Client: The target is an AAA family ATPase, or possibly one domain of it: MTDEIDIPTEPRAAVDALAVHLTATADRPVPPVTNRWLGEAEAVARDAASDDLDTQTRQKRVRQVATLLESADETGDVVADRHIEAAIECCQVILGNE

The starting antibody Fv is: VH: QVQLQESGPGLVKPSETLSLTCTVSGFSISDDYWHWVRQAPGKGLEWLGVIDGSGYAEYNTPFTSRLTISVDTSKNQFSLKLSSVTAADTAVYYCARLTPFDRDHWGQGTLVTVSS VL: EIVLTQSPDFQSVTPKEKVTITCRASQSINVILHWYQQKPDQSPKLLIKHDDILESGIPSRFSGSGSGTDFTLTINSLEAEDAATYYCQQFLKDPLTFGQGTKLEIK

Predicted starting complex, target first:
């Protein structure tokens, strides 16, 4: 759980927060192989945040993000790991509370 | 528009090094991940590896001892060197920008024949 | 390594007919599977990404479905220009892998 960050309890807001947390990893000193998967997860999360999607499609995209995050190894960067943990919590809100 | 173009010799002798270059236009090579894929005549597609703008590369397991992928950001190019080639390395070689969620871009491919 | 096995290897089909190609993964890949079309002497062309999302410019007669390990590409009313080899490809983890291909010919 990230310090001082409230994870939104509303699923649609959690989708936006998911994208923000993954974007925040882009500037961190993360191993290149892990950064690749985080970058792909970020792009899917941005697509999921689009107003164009219905709820079912949005949930499918969030499942894709969660799966891509499972492919990522630990980063070794405390700030990036905090954002990844927050991103995982956002996925849980979106997928588990619906 | 993003375009990729393979270049290099089409004929390589056994035991020598196969060398190809991909020139990228319409997009900065520093901002993405760049792949090499090959296809032996009449066969399927085989992923060789990927490189990013910083020069970090990953290779498919069978190629880790023979394959080097490199990047030259000043020329907006990335390259492939495959050492100790045999007839089994005869294939069409493609460079590509592959993503799980965005539009793919592929070069037209270049046939490299390994023959005496 | 994630192995993708397509079926059938080859199919001769009549225009306007429905065509189904399957792809089975050796382990779950959720929906992170792409479908490519390749015509003779051409580069692969992305048709469908993430199981069921049509790439821009791809005709609606193409559709994808599945999740986990079993995936299907469907062409609902085959056109002559659809004669090609079709590949599935997983993008979940390196090494990226392709199915062995399914060649469609028109009768």
């Amino acid at each position: 759980m990230t310090d001082e960050i409230d994870i939104p309890t509303e699923p649609r807001a959690a989708v936006d927060a998911l994208a923000v947390h993954l974007t925040a990893t882009a500037d961190r000193p993360v191993p290149p192989v892990t950064n690749r998967w985080l970058g792909e997860a970020e792009a899917v999360a941005r697509d999921a945040a689009s107003d164009d999607l219905d709820t079912q499609t949005r949930q499918k995209r969030v499942r894709q993000v969660a799966t891509l995050l499972e492919s990522a190894d630990e980063t070794g960067d405390v700030v990036a790991d905090r954002h990844i943990e927050a991103a995982i919590e956002c996925c849980q809100v979106i997928l588990g509370n619906e | 528009q993003v375009q990729l173009q393979e270049s290099g010799p089409g004929l390589v002798k056994p035991s020598e090094t196969l060398s190809l270059t991909c020139t990228v236009s319409g997009f900065s090579i520093s901002d993405d991940y760049w792949h090499w894929v090959r296809q032996a005549p009449g066969k399927g597609l085989e992923w060789l590896g990927v490189i990013d703008g910083s020069g970090y590369a990953e290779y498919n397991t069978p190629f880790t001892s023979r394959l080097t992928i490199s990047v030259d950001t000043s020329k907006n190019q990335f390259s492939l060197k495959l050492s100790s080639v045999t007839a089994a390395d005869t294939a069409v070689y493609y460079c590509a920008r592959l993503t799980p969620f965005d539009r793919d871009h592929w070069g037209q491919g270049t046939l490299v024949t390994v023959s005496s | 390594e994630i192995v993708l096995t397509q079926s059938p290897d080859f199919q001769s089909v009549t225009p306007k007919e429905k065509v189904t190609i399957t792809c089975r993964a050796s382990q779950s890949i959720n929906v992170i599977l792409h479908w490519y079309q390749q015509k003779p002497d051409q580069s692969p062309k992305l048709l469908i990404k993430h199981d069921d999302i049509l790439e821009s410019g791809i005709p609606s007669r193409f559709s994808g479905s599945g999740s986990g390990t079993d995936f299907t590409l469907t062409i609902n009313s085959l056109e002559a220009e659809d004669a090609a080899t079709y590949y599935c490809q997983q993008f979940l983890k390196d090494p990226l892998t392709f199915g062995q291909g399914t060649k469609l010919e028109i009768k």

Where do they meet?

Consultant: On a helical surface running from P32 to S71. Binder residues carry HC or LC for heavy or light chain, numbered sequentially along each; unprefixed residues are the target's. HC Y33 and LC D94 engage R36, the third HC loop lies against E40 and V44, and the LC loops cover K60 to S71. All structures and binding effects here are computed, not measured.

Client: Tell me plainly whether HC F101I helps or harms binding.

Consultant: It is predicted to help, and is carried forward. In the third HC loop, phenylalanine rests on V44, whereas isoleucine only grazes G39, E42 and A43. These contacts don't explain the gain, though a smaller aliphatic side chain may fit more easily.

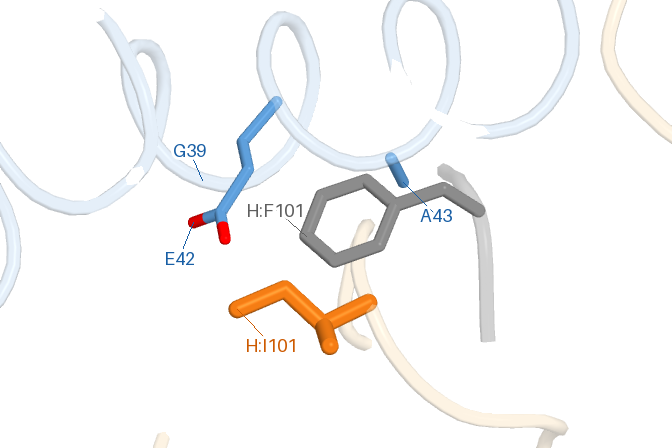
HC F101I near G39, E42 and A43, with the old side chain gray, the new one orange and target residues blue. Only one of the repeated predictions is pictured each time, with dashes for its possible hydrogen bonds; some don't hold up in repeat predictions, and the text doesn't count them.

Client: Does HC H35R weaken or strengthen the grip?

Consultant: It greatly weakens the predicted grip. Histidine in the first HC loop just reaches R36, and with arginine no reliable pose emerges. A long, positive side chain beside R36 plausibly brings crowding and repulsion.

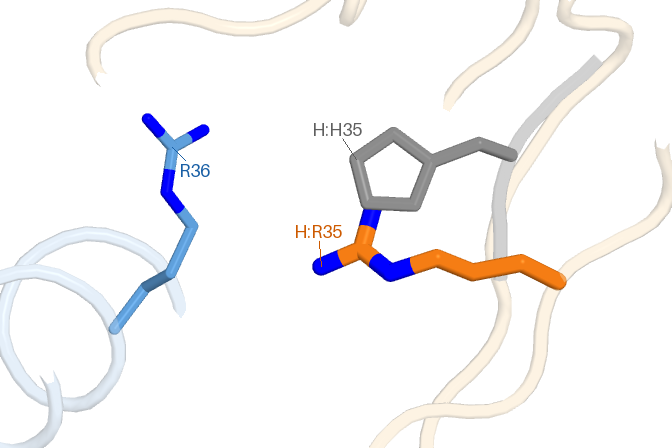
HC H35R beside target R36.

Client: Compared with the best design so far, does LC L96V improve binding?

Consultant: No, predicted binding declines. Leucine in the third LC loop brushes R36 and W37; the shorter valine reaches only R36. HC I101 gains E42 and LC F91 trades W37 for R36, but HC Y33 loses R36 and LC D51 its salt bridge to K60. Leucine's length may help seat the interface.

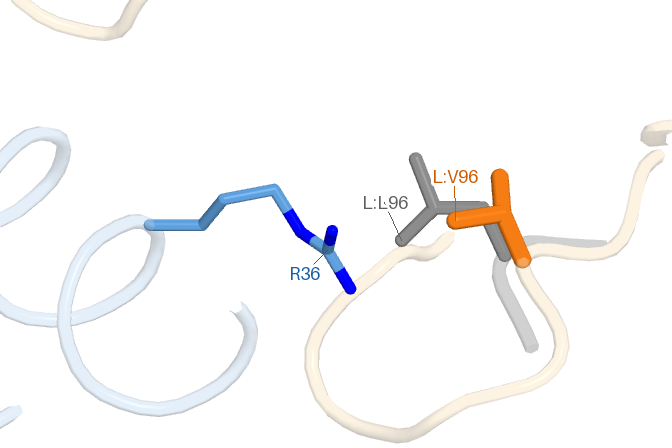
LC L96V beside target R36.

Client: Would HC I101V make binding worse or better?

Consultant: Neither, by prediction, so isoleucine stays. Of the faint contacts with G39, E42 and A43, valine keeps only the last, suggesting the others contribute little.

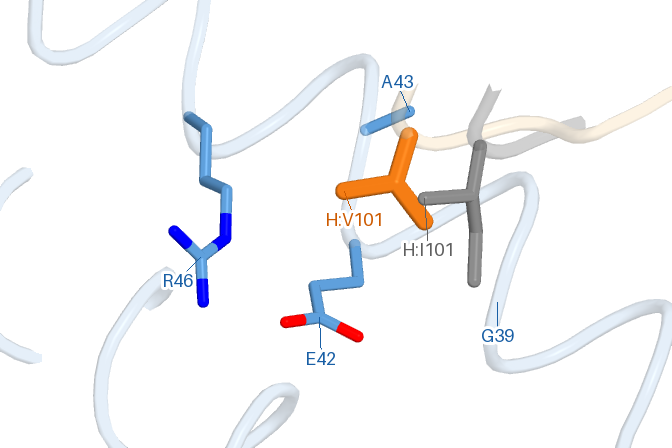
HC I101V with target G39, E42, A43 and R46.

Client: Any binding penalty from LC N30M?

Consultant: Yes, a predicted penalty. Asparagine in the first LC loop lies against T67 and hydrogen-bonds to it and to the R63 backbone. The methionine candidate cannot be placed with confidence, so a poor fit for its longer, greasy side chain is only a guess.

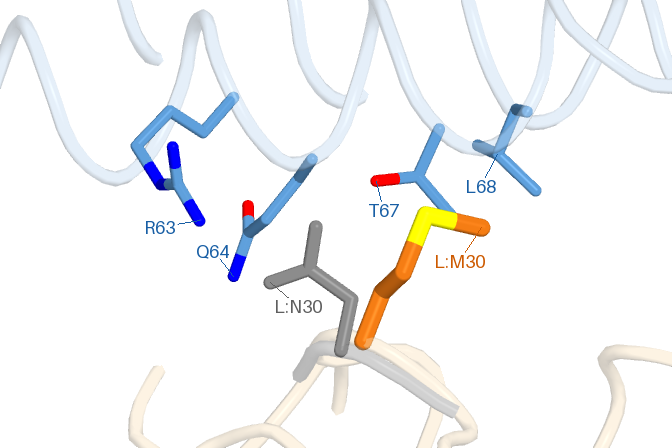
LC N30M overlaid on the earlier pose, with target R63, Q64, T67 and L68.

Client: Does LC D94Y help or harm?

Consultant: It harms predicted binding badly. Aspartate in the third LC loop forms a salt bridge with R36, while tyrosine leaves the pose uncertain. The bulky, neutral ring cannot pair charges with arginine, which probably accounts for much of the loss.

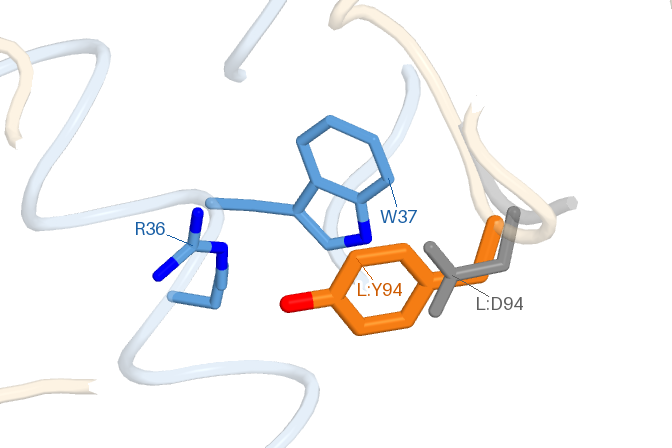
LC D94Y with target R36 and W37.

Client: Is the grip weaker or stronger with LC N30S?

Consultant: The modelled grip is essentially unchanged, and asparagine stays. Serine still rests on T67 but drops both hydrogen bonds, while LC D52 gains packing against K60. Those bonds look dispensable, so methionine's trouble more likely lies in its size or nonpolar character.

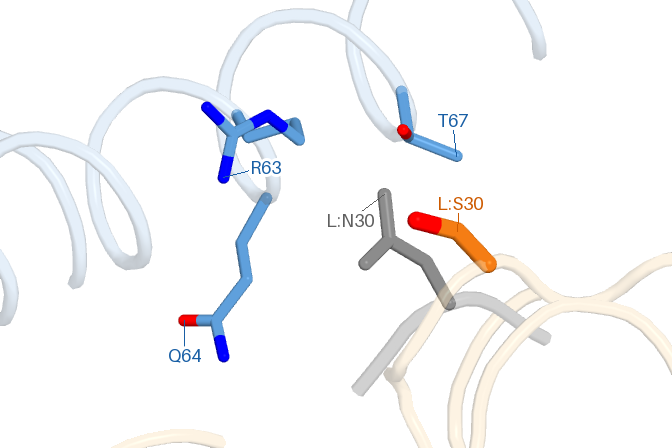
LC N30S with target R63, Q64 and T67.

Client: Does the HC P100L candidate improve on the best design so far?

Consultant: Yes, computed binding improves, and the substitution is kept. Proline in the third HC loop sits against G39 and E40. Leucine contacts E40, V44 and L68, and adds a backbone hydrogen bond to E40; LC D52 also packs against K60. Leucine offers both nonpolar reach and the backbone NH that proline lacks, and either could matter.

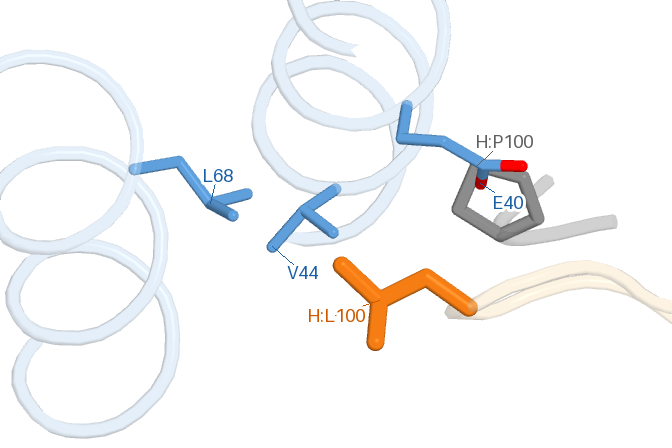
HC P100L with target E40, V44 and L68.

Client: Hypothetically, would HC L100K be worse or better?

Consultant: Far worse, in the prediction. Lysine merely skims E40, giving up leucine's hydrogen bond and packing, and HC V50 loses R36. Despite the acidic E40 nearby, this spot seems to want a nonpolar side chain against V44 and L68.

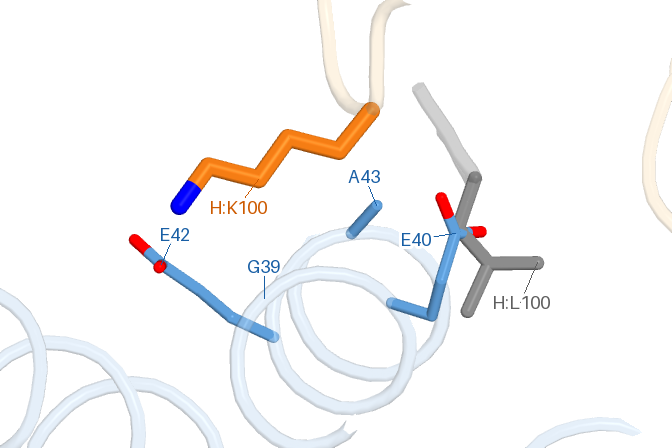
HC L100K with target G39, E40, E42 and A43.

Client: Is there a penalty for HC H35W?

Consultant: Yes, one is predicted. Tryptophan, like histidine, hardly reaches R36, and HC I101 loses its current contact with V44. Both larger replacements fare worse, which suggests limited room.

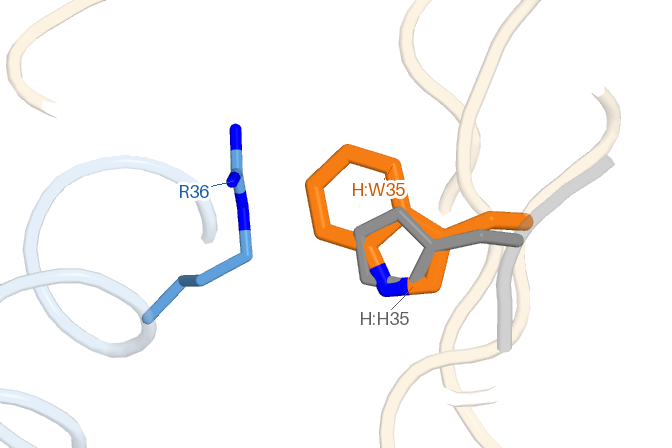
HC H35W beside target R36.

Client: Tell me whether HC Y33D helps or harms.

Consultant: It harms modelled binding. Either residue in this first HC loop position lies against R36, but aspartate also puts a negative charge close to E40. That repulsion may outweigh any attraction to the arginine.

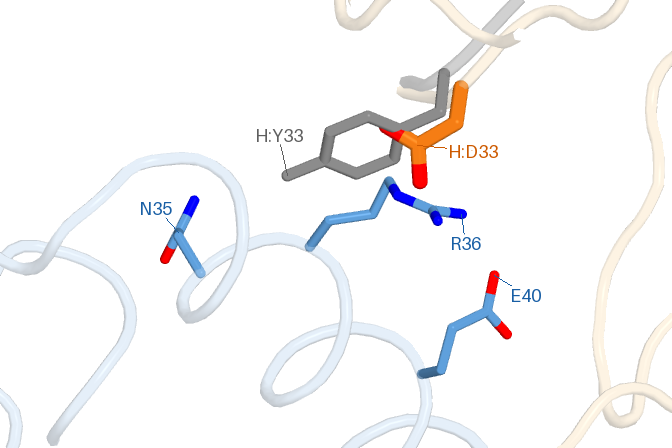
HC Y33D with target N35, R36 and E40.

Client: Does LC I53E weaken or strengthen the hold?

Consultant: It strengthens the predicted hold and is carried forward. Isoleucine in the second LC loop leans on R61; glutamate forms salt bridges with both K60 and R61, apparently suiting this basic patch. Elsewhere, HC I101 gains R61, LC L92 gains L68, and LC H50 adds a backbone hydrogen bond to K60. In exchange, HC L100 loses packing on E40, LC D52 its packing on K60, and LC D51 its bridge to K60.

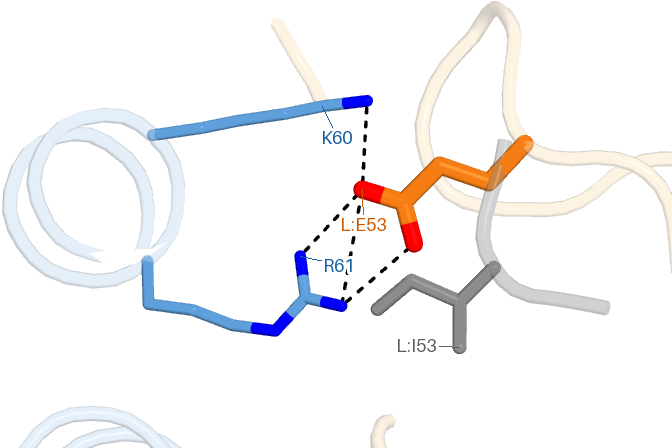
LC I53E with target K60 and R61.

Client: Against the best design so far, does HC I101L improve binding?

Consultant: No, predicted binding is on a par, so isoleucine remains. By now it contacts V44, D47 and R61, whereas leucine meets A43 and D47. The position seems to accept several aliphatic shapes.

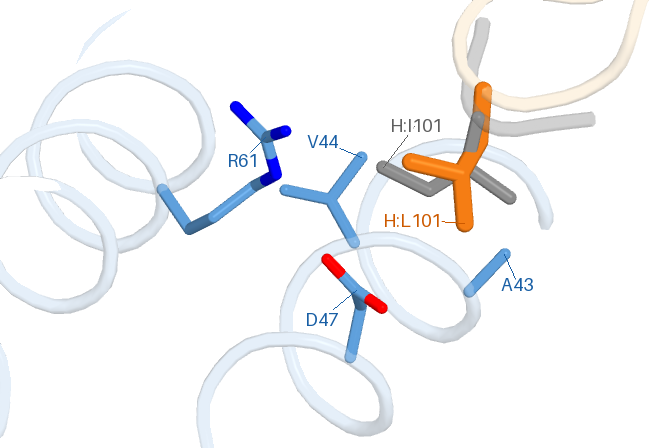
HC I101L with target A43, V44, D47 and R61.

Client: Would HC V50I make a worse binder or a better one?

Consultant: Neither is expected, and valine stays. Both sit against R36 from the second HC loop. LC D94 gains packing on R36, while LC I32 loses Q64 and LC L96 loses W37, so the extra carbon appears only to reshuffle contacts.

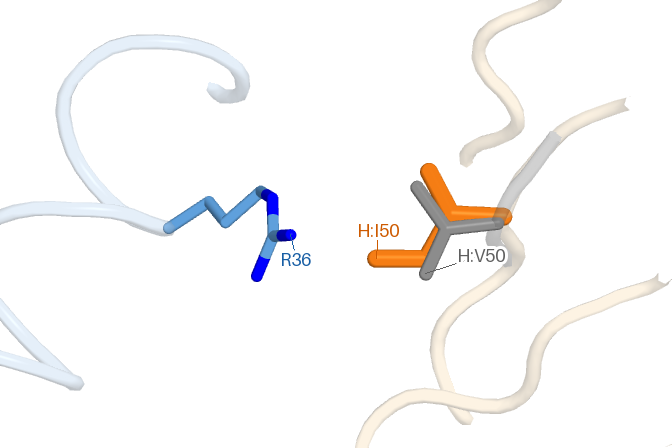
HC V50I beside target R36.

Client: Any penalty from LC V31T?

Consultant: None; it's a predicted bonus, and it is kept. Valine in the first LC loop contacts K60, R63 and Q64, with a backbone hydrogen bond to Q64. Threonine keeps K60 and hydrogen-bonds to Q64, while R61 swaps HC I101 for LC H50. A hydroxyl on a similarly sized side chain probably suits the glutamine's polar amide.

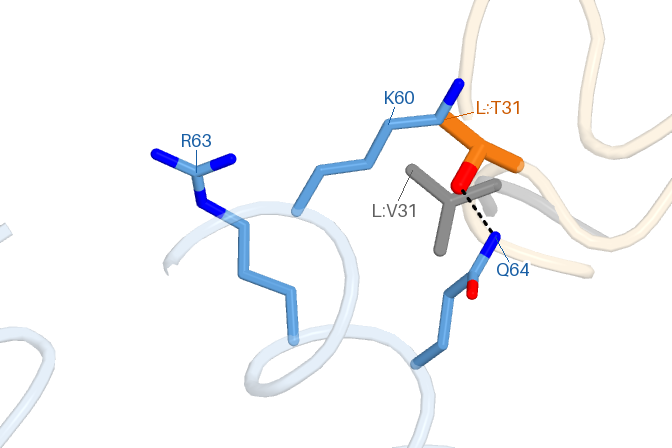
LC V31T with target K60, R63 and Q64.

Client: Plainly, does LC L92Y help or harm?

Consultant: It harms computed binding. Leucine in the third LC loop spans T67, L68 and S71; tyrosine keeps only T67. LC N30 gains a hydrogen bond to T67 and HC I101 trades V44 for R61, but HC L100 loses L68 and LC I32 loses T67. The ring may be too bulky for this nonpolar cluster.

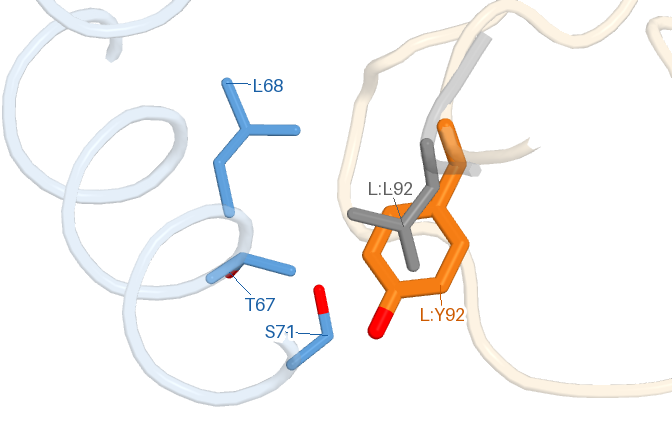
LC L92Y with target T67, L68 and S71.

Client: Does LC K93V loosen or tighten the grip?

Consultant: Neither; the predicted grip is about the same, and lysine stays. Both side chains only graze W37 and S71 from the third LC loop, so the charge appears to matter little.

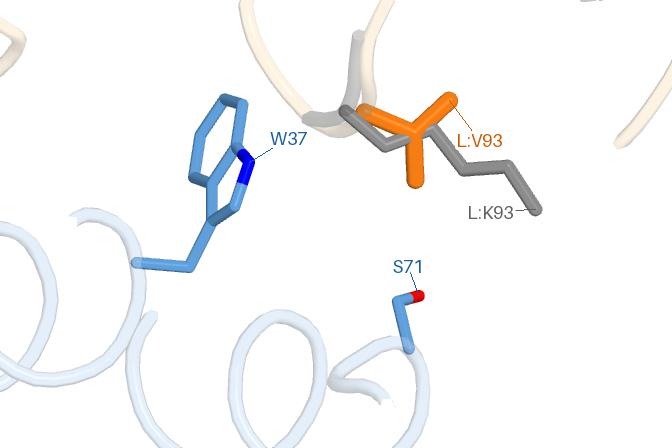
LC K93V with target W37 and S71.

Client: Which design comes out best overall?

Consultant: The one combining HC P100L, HC F101I, LC V31T and LC I53E. It is predicted to bind far better than the start, with a confidently modelled interface. Its sequence is: VH: QVQLQESGPGLVKPSETLSLTCTVSGFSISDDYWHWVRQAPGKGLEWLGVIDGSGYAEYNTPFTSRLTISVDTSKNQFSLKLSSVTAADTAVYYCARLTLIDRDHWGQGTLVTVSS VL: EIVLTQSPDFQSVTPKEKVTITCRASQSINTILHWYQQKPDQSPKLLIKHDDELESGIPSRFSGSGSGTDFTLTINSLEAEDAATYYCQQFLKDPLTFGQGTKLEIK

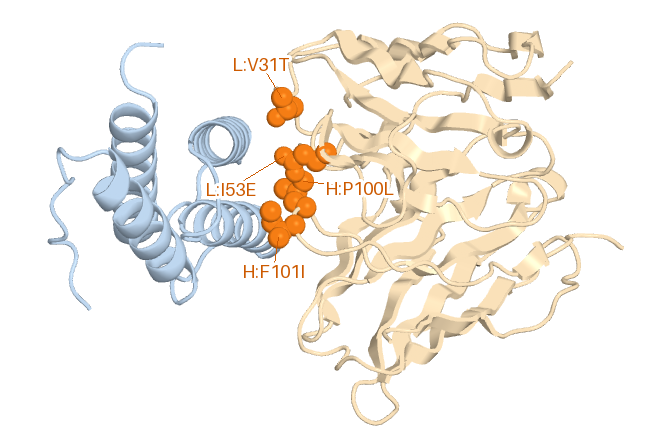
The whole final complex, with the target pale blue, the binder pale orange and side chains that differ from the start as orange spheres.

Client: What does this target want from a binder?

Consultant: The predictions favor an aliphatic center flanked by acids. HC L100, HC I101, LC I32 and LC L92 cover the patch around V44, T67 and L68. On one side, LC D94 pairs with R36, supported by HC Y33, while LC F91 and LC L96 meet W37. On the other, LC D52 and LC E53 engage the K60 and R61 patch, and the small, polar LC T31 bonds to Q64.

There is latitude for valine or leucine at HC 101, isoleucine at HC 50, serine at LC 30 and valine at LC 93. The predictions disfavor bulk at HC 35, LC 30 and LC 92, a shorter side chain at LC 96, and an acid at HC 33, near E40. Above all, they argue against arginine at HC 35, lysine at HC 100 and tyrosine in place of the acid at LC 94.